# Reading a nanobody interface on a SpoU-type methyltransferase

One arginine gives this site its character: a positive charge beside a small greasy patch and a loop rich in glycine and tyrosine. It belongs to the target, a bacterial tRNA/rRNA methyltransferase SpoU type domain-containing protein, of which the sequence shown may be only one domain. The binder is a nanobody. Structures and effects alike are computed, read from how a structure prediction model judges the interface, and no experiment has confirmed them.

Target sequence: MKKLSHSQIVTRQKANMKEPRLSFCVVLNNIRSLFNVGSIFRTADGAGIEKIWLCGITGYPPAADIAKTALGAQERVPWEYTASALDVIRKLKKKGYQIVALEQTTKSIPHHEFRPRNKVCLVIGHEITGVHDDVVDLCDAAIEIEMMGVKNSLNVAVAFGIAAYHIRHCLLKI

Starting binder sequence: QVQLVESGGGLVQAGGSLRLSCAASGSISSAETMGWYRQAPGKQRELVAAINIFGIIYYADSVKGRFTLSRDNAKNTVYLQMNSLKPEDTAVYYCNVFYGVDYWGQGTQVTVSS

Here is the predicted structure of the unmutated complex.
């Protein structure tokens, strides 16, 4: 097997960009790290996320530390800041979005067992304290990344990438 | 490297007030967030209040309207004014400054008697 050149990769990506965007958005509520926000922008671009909602104390473009990890994705992925994640989630529910928390709860399931409906909003919370209870109470489901080692959680941007690409894969089959 | 020194905890009757202070050994002006967490016995550490680099302040619902977060950048100090204290506010309160990594204070005990 042989590595693709940069030009070969770009040519493949131009073909992929003609696909319709999925009805798949993400809420970032109280993410502290601007580096994590930028990483999530880059991952969201790759996964074809239609919109990022930046809520609470989550930082937003322009910011140097976001740009360092987003590498221009912050200019391509639609986003909006709002103080209230609850207001965004209520609006999305009225539009028919299934609201899914990325969180360990008494009812959470492994991410790979989750089967989304046709419109999905993935909710990501604070790096230490997770998705706040009042947000979880509005969610239709909760999914978790199974932890097989000594650590009980992943970096929020990494966990987002795992969950987002699974959801993307499922939505492409609909 | 940032060192954090907390003060202002103690014993207070319900309805009373306390002011927590957190003095940083270095500049806090570039911190991504700063604020206060608390941990009661047998419970997980929870975010109480935080301010981000844009000046946006978060308060946990349990403390909204009773607690006020502020900072003095000239003194590299962050404050938590706690009014109308309840027994449920009893916890160890930790100052946190986040700048790519977490810096924690040693914790200060707040005890609210009924």
């Amino acid at each position: 097997m042989k590595k693709l050149s940069h030009s070969q990769i770009v040519t493949r990506q131009k073909a992929n960009m003609k696909e319709p965007r999925l009805s798949f958005c993400v809420v970032l509520n109280n993410i502290r790290s601007l580096f994590n926000v930028g990483s999530i922008f880059r991952t969201a671009d790759g996964a074809g996320i239609e919109k990022i909602w930046l809520c609470g104390i989550t930082g937003y473009p322009p910011a140097a530390d976001i740009a360092k990890t987003a590498l221009g994705a912050q200019e391509r992925v639609p986003w909006e800041y709002t103080a209230s994640a609850l207001d965004v989630i209520r609006k999305l529910k009225k539009k028919g979005y299934q609201i899914v928390a990325l969180e360990q709860t008494t009812k959470s399931i492994p991410h790979h067992e989750f089967r989304p409906r046709n419109k999905v909003c993935l909710v990501i919370g604070h790096e230490i304290t997770g998705v706040h209870d009042d947000v979880v109470d509005l969610c239709d489901a909760a999914i978790e990344i199974e932890m097989m080692g000594v650590k009980n959680s992943l970096n929020v941007a990494v966990a987002f990438g795992i969950a987002a690409y699974h959801i993307r894969h499922c939505l492409l089959k609909i | 490297q940032v060192q954090l020194v907390e003060s202002g905890g103690g014993l207070v009757q319900a309805g009373g007030s306390l002011r927590l202070s957190c003095a940083a050994s270095g500049s806090i002006s570039s911190a991504e967030t700063m604020g206060w967490y608390r941990q009661a016995p047998g419970k997980q550490r929870e975010l109480v209040a935080a301010i981000n680099i844009f000046g946006i302040i978060y308060y946990a619902d349990s403390v909204k309207g009773r607690f006020t977060l502020s900072r003095d950048n000239a003194k590299n100090t962050v404050y938590l004014q706690m009014n109308s204290l309840k027994p449920e506010d009893t916890a160890v309160y930790y100052c946190n400054v986040f700048y790519g990594v977490d810096y924690w204070g040693q914790g200060t005990q707040v005890t609210v008697s009924s």

Numbering runs straight along each chain, so it differs from standard antibody schemes. The arginine is R32 of the target. In the starting model, binder D102 (CDR3) forms a salt bridge with it, and binder F98 (CDR3) lies against R32 and S33. In CDR1, binder E32 hydrogen-bonds to the backbone of target L34 but sits near the like charge of target D65. In CDR2, binder N52 hydrogen-bonds to the backbone of target I57, while F54 and I56 cover the loop around target Y60.

Each candidate below is built on the baseline, meaning the best design so far. Try to answer each question before reading on.

## CDR3 and CDR2 around R32 and Y60

Verdict on F to I at position 54, N to Y at position 96 and D to F at position 102?

Prediction: detrimental, by a large margin, so the baseline stays. In the baseline, F54 rests on target G59 and Y60, N96 only brushes R32, and D102 pairs with R32. The model cannot settle on a trustworthy placement for the variant, so its new contacts are unknown. A likely reason is that phenylalanine at 102 has no charge to offer R32, though three changes came together and none can be blamed alone.

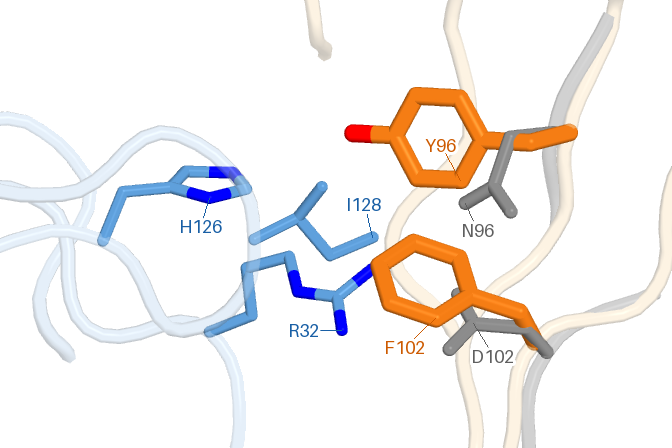
Close-up of D102F and N96Y, laid onto the earlier design's pose, with the old side chains gray, the new ones orange and target residues R32, H126 and I128 blue. Dashes in these pictures mark polar contacts in a single prediction; the text goes by what most predictions agree on, which may be fewer bonds.

Evaluate the effect of A to F at position 50 plus F to E at position 54 on the affinity of the binder for the target.

Prediction: affinity decreases strongly, and the baseline is kept. Both residues are in CDR2. A50 touches target I57, and F54 covers G59 and Y60. Again the model gives no placement to rely on. Perhaps the bulk of phenylalanine does not fit where small A50 meets I57, but the new charge at 54 arrived at the same time, so the two effects cannot be separated.

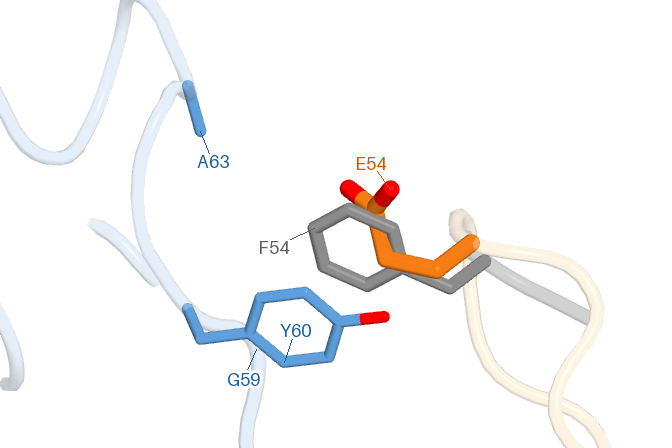
Close-up of F54E with target residues G59, Y60 and A63.

Where does the G to Y variant at position 100 stand relative to the baseline in terms of binding the target?

Prediction: level with the baseline, so the change is not carried forward. G100, in CDR3, has no steady contact with the target, and neither does the tyrosine that replaces it. The only gain is elsewhere, where binder E32 now touches target S33. A side chain that meets nothing would be expected to alter little.

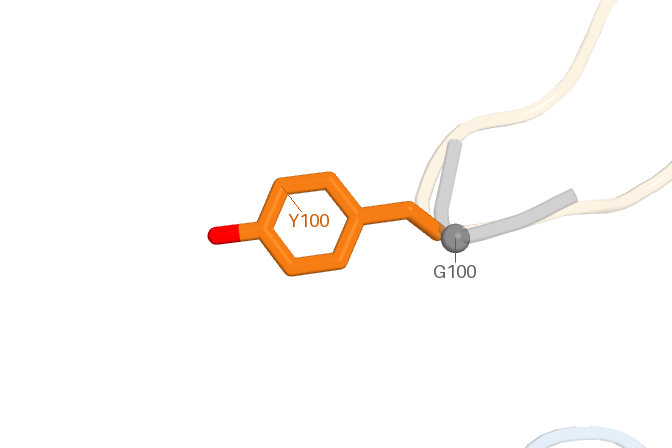
Close-up of G100Y, where no target residue is close enough to be drawn.

## CDR1 beside L34, F35 and D65

Rate E to W at position 32 as positive, negative, or null for affinity.

Prediction: positive, most likely, and the tryptophan joins the baseline. E32 had a hydrogen bond to the backbone of target L34 but sat close to D65, another acid. W32 gives up that backbone bond, lies against S33, L34, F35 and D65, and hydrogen-bonds to D65. Binder N96 also gains a hydrogen bond to R32. The improvement probably reflects the removal of a negative charge that faced D65.

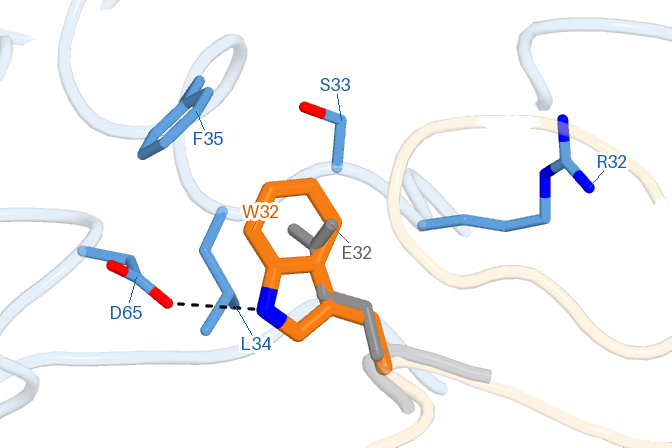
Close-up of E32W with target residues R32, S33, L34, F35 and D65.

What do W to Q at position 32 and Y to W at position 58 together do to the binder's affinity for the target?

Prediction: nothing meaningful; affinity holds steady and the baseline stays. Q32 keeps a hydrogen bond to D65, regains one to the backbone of L34, and still touches L34 and F35. In CDR2, residue 58 stays on target N30 but trades I57 for H132. Binder Y37 and I53 pick up I128 and L34, while N96 loses its bond to R32. Glutamine is uncharged, like tryptophan, so the clash with D65 presumably does not return.

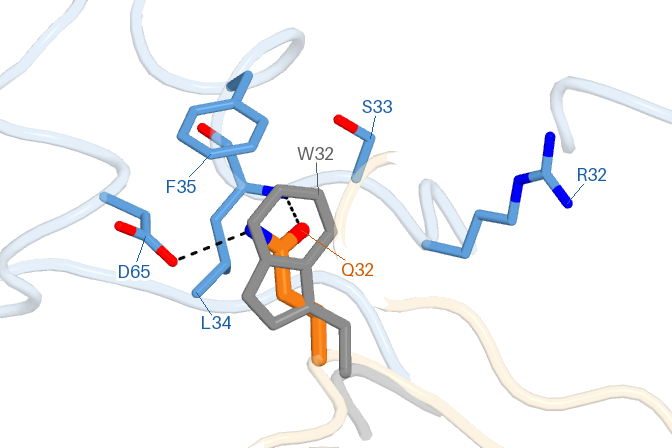
Close-up of W32Q with target residues R32, S33, L34, F35 and D65.

What would you expect if Y to W at position 58 were applied to the binder alone and then tested against the target?

Prediction: expect roughly unchanged binding; the baseline keeps its tyrosine. Both Y58 and W58 lie against target N30 and I57. One aromatic ring replaces another on the same two neighbors, which probably explains the small effect.

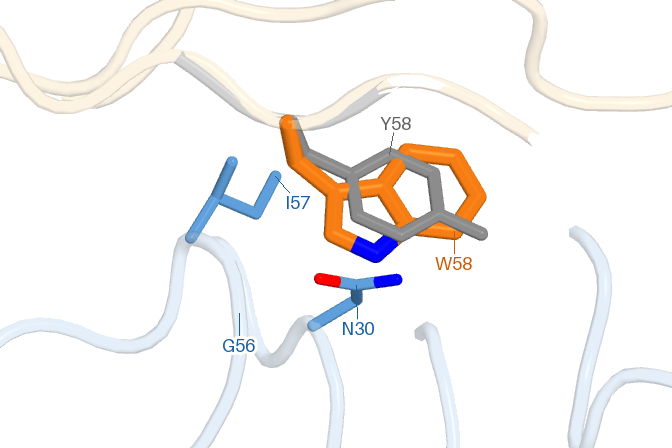
Close-up of Y58W with target residues N30, G56 and I57.

## The three CDRs in combination

Verdict on I to N at position 56, Y to W at position 58 and G to Y at position 100?

Prediction: beneficial, and all three changes enter the baseline. In CDR2, I56 rested on target Y60 and Y81; N56 still touches Y81 and adds a hydrogen bond to Y60. W58 now lies against N30 and H132, and Y100 reaches F35. The polar N56 may suit the tyrosine hydroxyl of Y60. Y58W alone was level on this same baseline, and G100Y was level on the earlier one, so the gain comes from I56N or from the combination; this candidate cannot say which.

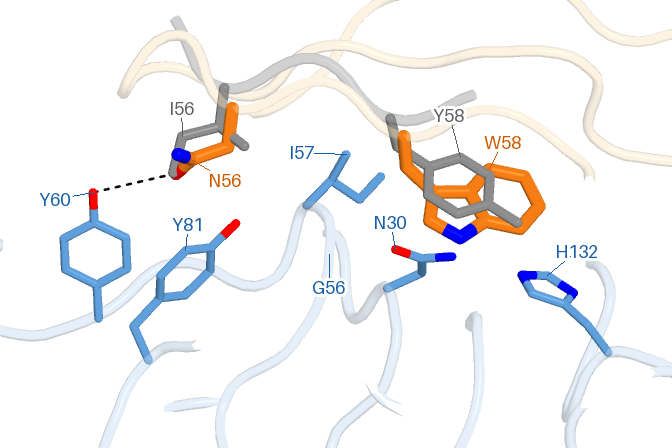
Close-up of I56N and Y58W with target residues N30, G56, I57, Y60, Y81 and H132.

Evaluate the effect of W to Q at position 32, now on the updated baseline, on the affinity of the binder for the target.

Prediction: no discernible effect on affinity, and W32 remains. As before, tryptophan's broad contact with S33, L34, F35 and D65 gives way to a glutamine that touches L34 and F35, and hydrogen-bonds to D65 and to the backbone of L34. Hydrogen bonding seems able to make up for the lost surface.

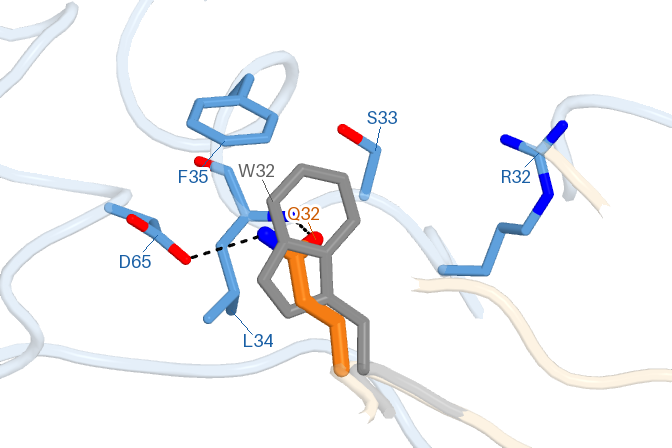
Close-up of W32Q with target residues R32, S33, L34, F35 and D65.

Where does the variant with Y to W at position 100 and D to S at position 102 stand relative to the baseline in terms of binding the target?

Prediction: far behind the baseline, which is unchanged. Y100 lay against target F35 and D102 held its salt bridge with R32. With both replaced, the model no longer places the complex reliably. Serine is polar but uncharged, so the loss of the partner for R32 is a plausible cause, although the change at 100 is not ruled out.

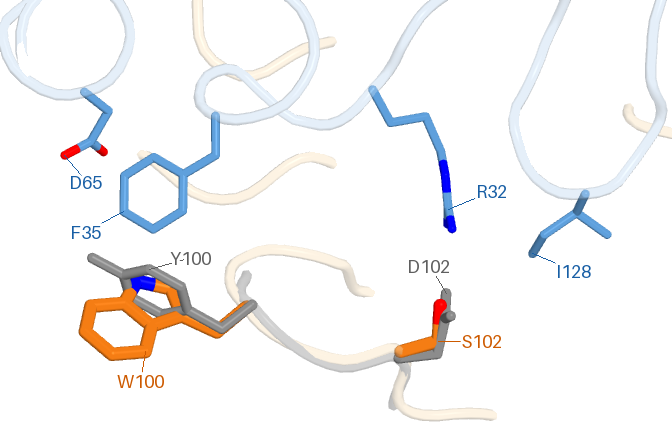
Close-up of Y100W and D102S, laid onto the earlier design's pose, with target residues R32, F35, D65 and I128.

## CDR2 at I57, CDR1 at H126

Rate I to M at position 51, N to D at position 52 and I to V at position 57 as positive, negative, or null for affinity.

Prediction: negative, most likely, so none of the three is kept. The clearest difference is at 52: asparagine hydrogen-bonds to the backbone of target I57, whereas aspartate only lies against that residue. Binder residues 51 and 57 had no more than marginal contact with target I57, and the valine loses even that. W58 gains contact with target G56. The missing hydrogen bond is the likeliest reason, though the changes were not tried separately.

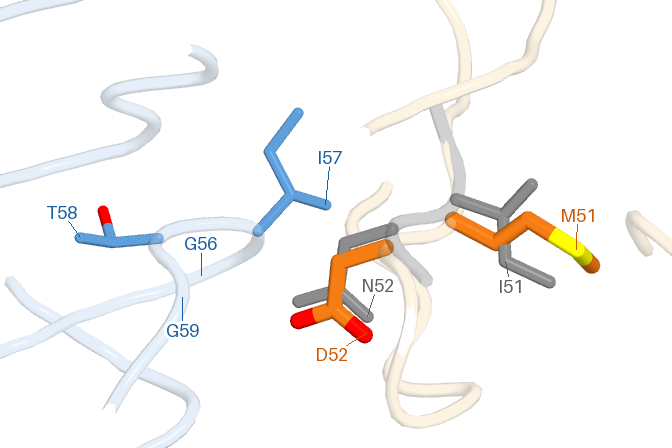
Close-up of N52D and I51M with target residues G56, I57, T58 and G59.

What do T to Y at position 33 and F to Y at position 98 do to the binder's affinity for the target?

Prediction: together they lower it, and the baseline stands. On paper the contacts look richer: Y33 keeps R32 and I57 and adds both touch and a hydrogen bond at H126, while Y98 stays on R32 and S33. Yet binder A50 loses its contact with I57. The larger side chain at 33 may disturb its surroundings, but the contacts do not really explain this result.

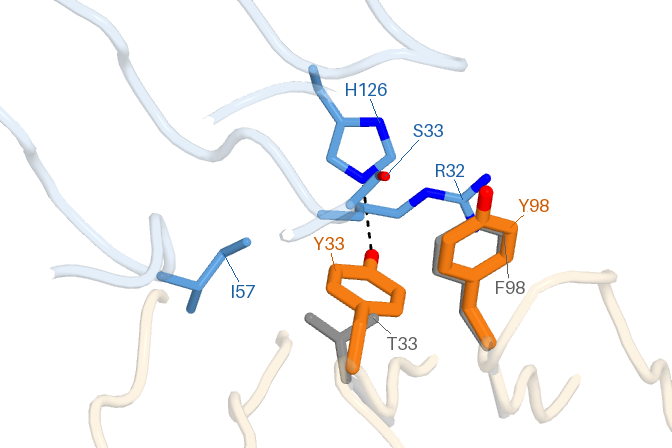
Close-up of T33Y and F98Y with target residues R32, S33, I57 and H126.

What would you expect if Y to F at position 100 and D to T at position 102 were applied to the binder and then tested against the target?

Prediction: expect much weaker binding, likely; the baseline is retained. Y100 had been against F35 and D102 paired with R32, and the variant has no dependable modelled placement. Threonine, too, is uncharged, so R32 probably loses its partner. The change at 100 came along with it and cannot be judged separately.

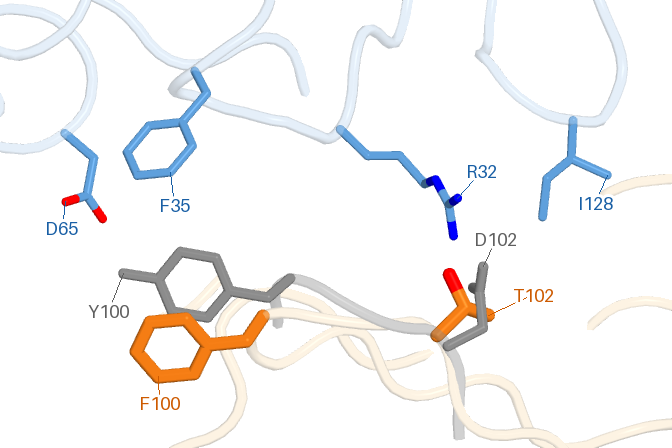
Close-up of Y100F and D102T, laid onto the earlier design's pose, with target residues R32, F35, D65 and I128.

Verdict on N to D at position 52, F to L at position 54 and N to D at position 56?

Prediction: detrimental, by a wide margin, and nothing is carried forward. The baseline has N52 bonded to the backbone of I57, F54 on G59 and Y60, and N56 bonded to Y60 and touching Y81. The model finds no convincing arrangement for the variant. Turning two neutral amides into acids adds negative charge that this loop may not accommodate, but the leucine could also contribute.

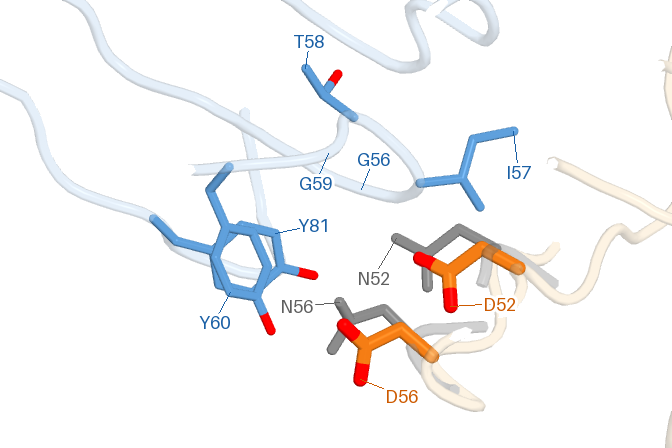
Close-up of N52D and N56D, laid onto the earlier design's pose, with target residues G56, I57, T58, G59, Y60 and Y81.

## CDR1, the Y60 loop and F98

Evaluate the effect of S to A at position 29 plus M to A at position 34 on the affinity of the binder for the target.

Prediction: affinity increases, and both alanines join the baseline. Both positions are in CDR1, and neither has a steady contact with the target before or after. The contacts therefore offer no explanation. An indirect effect within the nanobody itself is possible, and the share of each change is unknown.

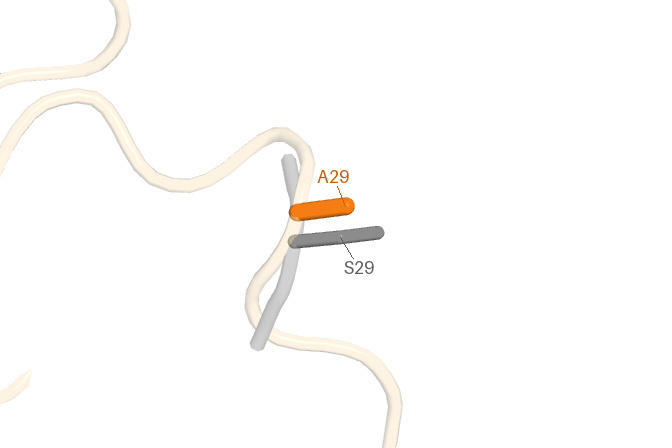
Close-up of S29A, where no target residue is close enough to be drawn.

Where does the F to G variant at position 54 stand relative to the baseline in terms of binding the target?

Prediction: level with the baseline, which keeps its phenylalanine. F54 covers target G59 and Y60; glycine has no side chain and makes no steady contact there. Meanwhile binder N56 gains a hydrogen bond to Y81, which may offset the loss.

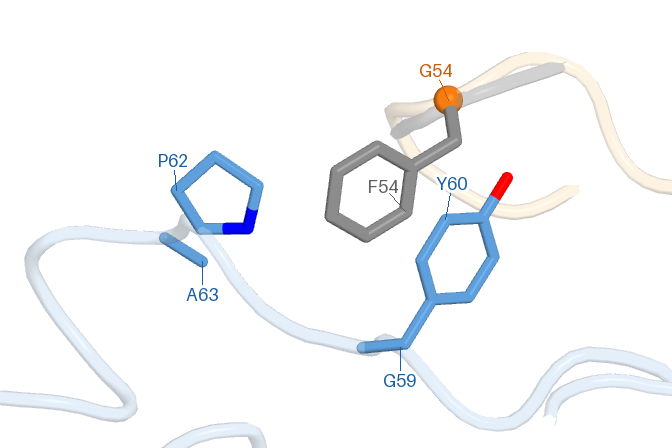
Close-up of F54G with target residues G59, Y60, P62 and A63.

Rate F to I at position 54, N to G at position 56 and I to V at position 57 as positive, negative, or null for affinity.

Prediction: strongly negative, most likely, so the baseline holds. I54 keeps Y60 but loses G59. G56 gives up the hydrogen bond to Y60 and the contact with Y81, leaving only a faint touch on target I57. V57 remains marginal. W58 gains target I57 while T33 loses it. Since F54G alone was level, the lost polar side chain at 56 is a reasonable suspect, but not an isolated one.

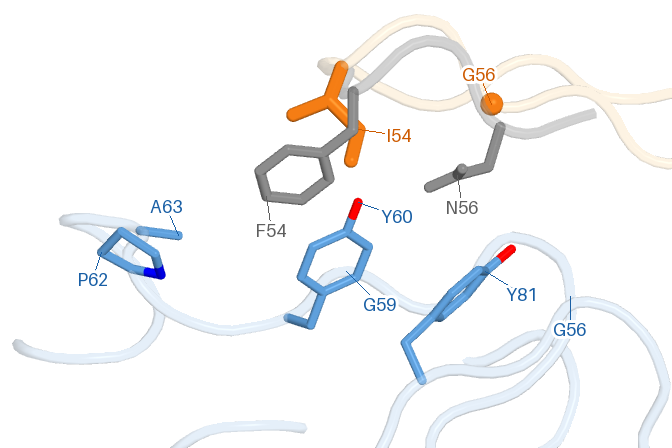
Close-up of F54I and N56G with target residues G56, G59, Y60, P62, A63 and Y81.

What does F to L at position 98 do to the binder's affinity for the target?

Prediction: lowers it, and by a lot; F98 stays. This change was made alone, so the effect belongs to it. L98 still touches R32 and S33, while binder T33 loses I57. Leucine is greasy but has no aromatic ring, and a ring is probably the better neighbor for the positive charge of R32.

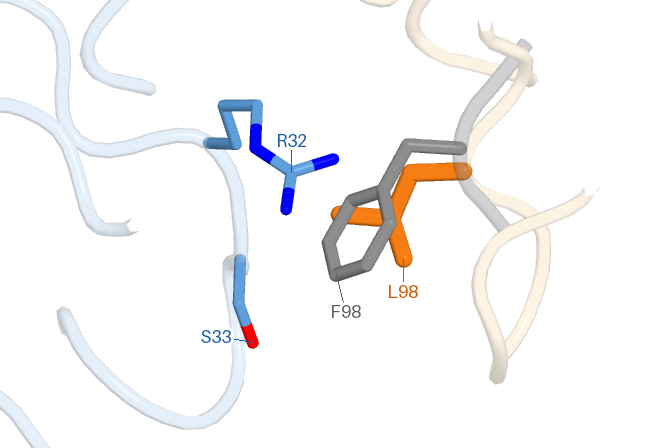
Close-up of F98L with target residues R32 and S33.

## The best design and what this target wants

The overall best is the baseline that gained S29A and M34A. It also carries E32W, I56N, Y58W and G100Y, and is predicted to bind far better than the starting design.

Final binder sequence: QVQLVESGGGLVQAGGSLRLSCAASGSIASAWTAGWYRQAPGKQRELVAAINIFGNIWYADSVKGRFTLSRDNAKNTVYLQMNSLKPEDTAVYYCNVFYYVDYWGQGTQVTVSS

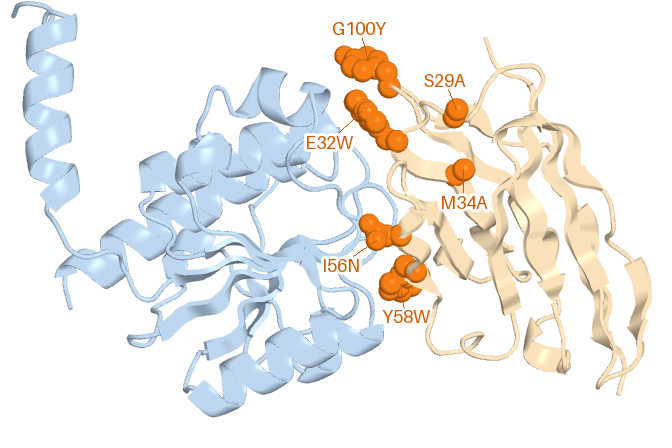
The whole final complex, with the target pale blue, the binder pale orange and the side chains that differ from the start shown as orange spheres.

Around target R32, the predictions favor an acid at binder 102 and an aromatic at 98. Every candidate that replaced D102, with F, S or T, fell far behind, though always with other changes alongside. Leucine at 98 failed on its own; tyrosine there was tried only with T33Y, in a pair that lost ground.

Beside D65, the predictions favor an uncharged side chain at 32 that can hydrogen-bond. Tryptophan and glutamine come out level, and glutamate is the one to avoid.

Over the I57 to Y60 loop, asparagine at 52 and 56 looks best kept. Aspartate at either position, or glycine at 56, appeared only in losing combinations. Position 58 accepts tyrosine or tryptophan. Position 54 tolerates even glycine, so its contacts seem less essential than they look. Bulk at 50 or 33 is a risk, but neither was tested alone.

Y100 reaches F35 and is worth keeping, though its own contribution is unproven. The alanines at 29 and 34 are a reminder that a predicted gain need not come from a residue that touches the target.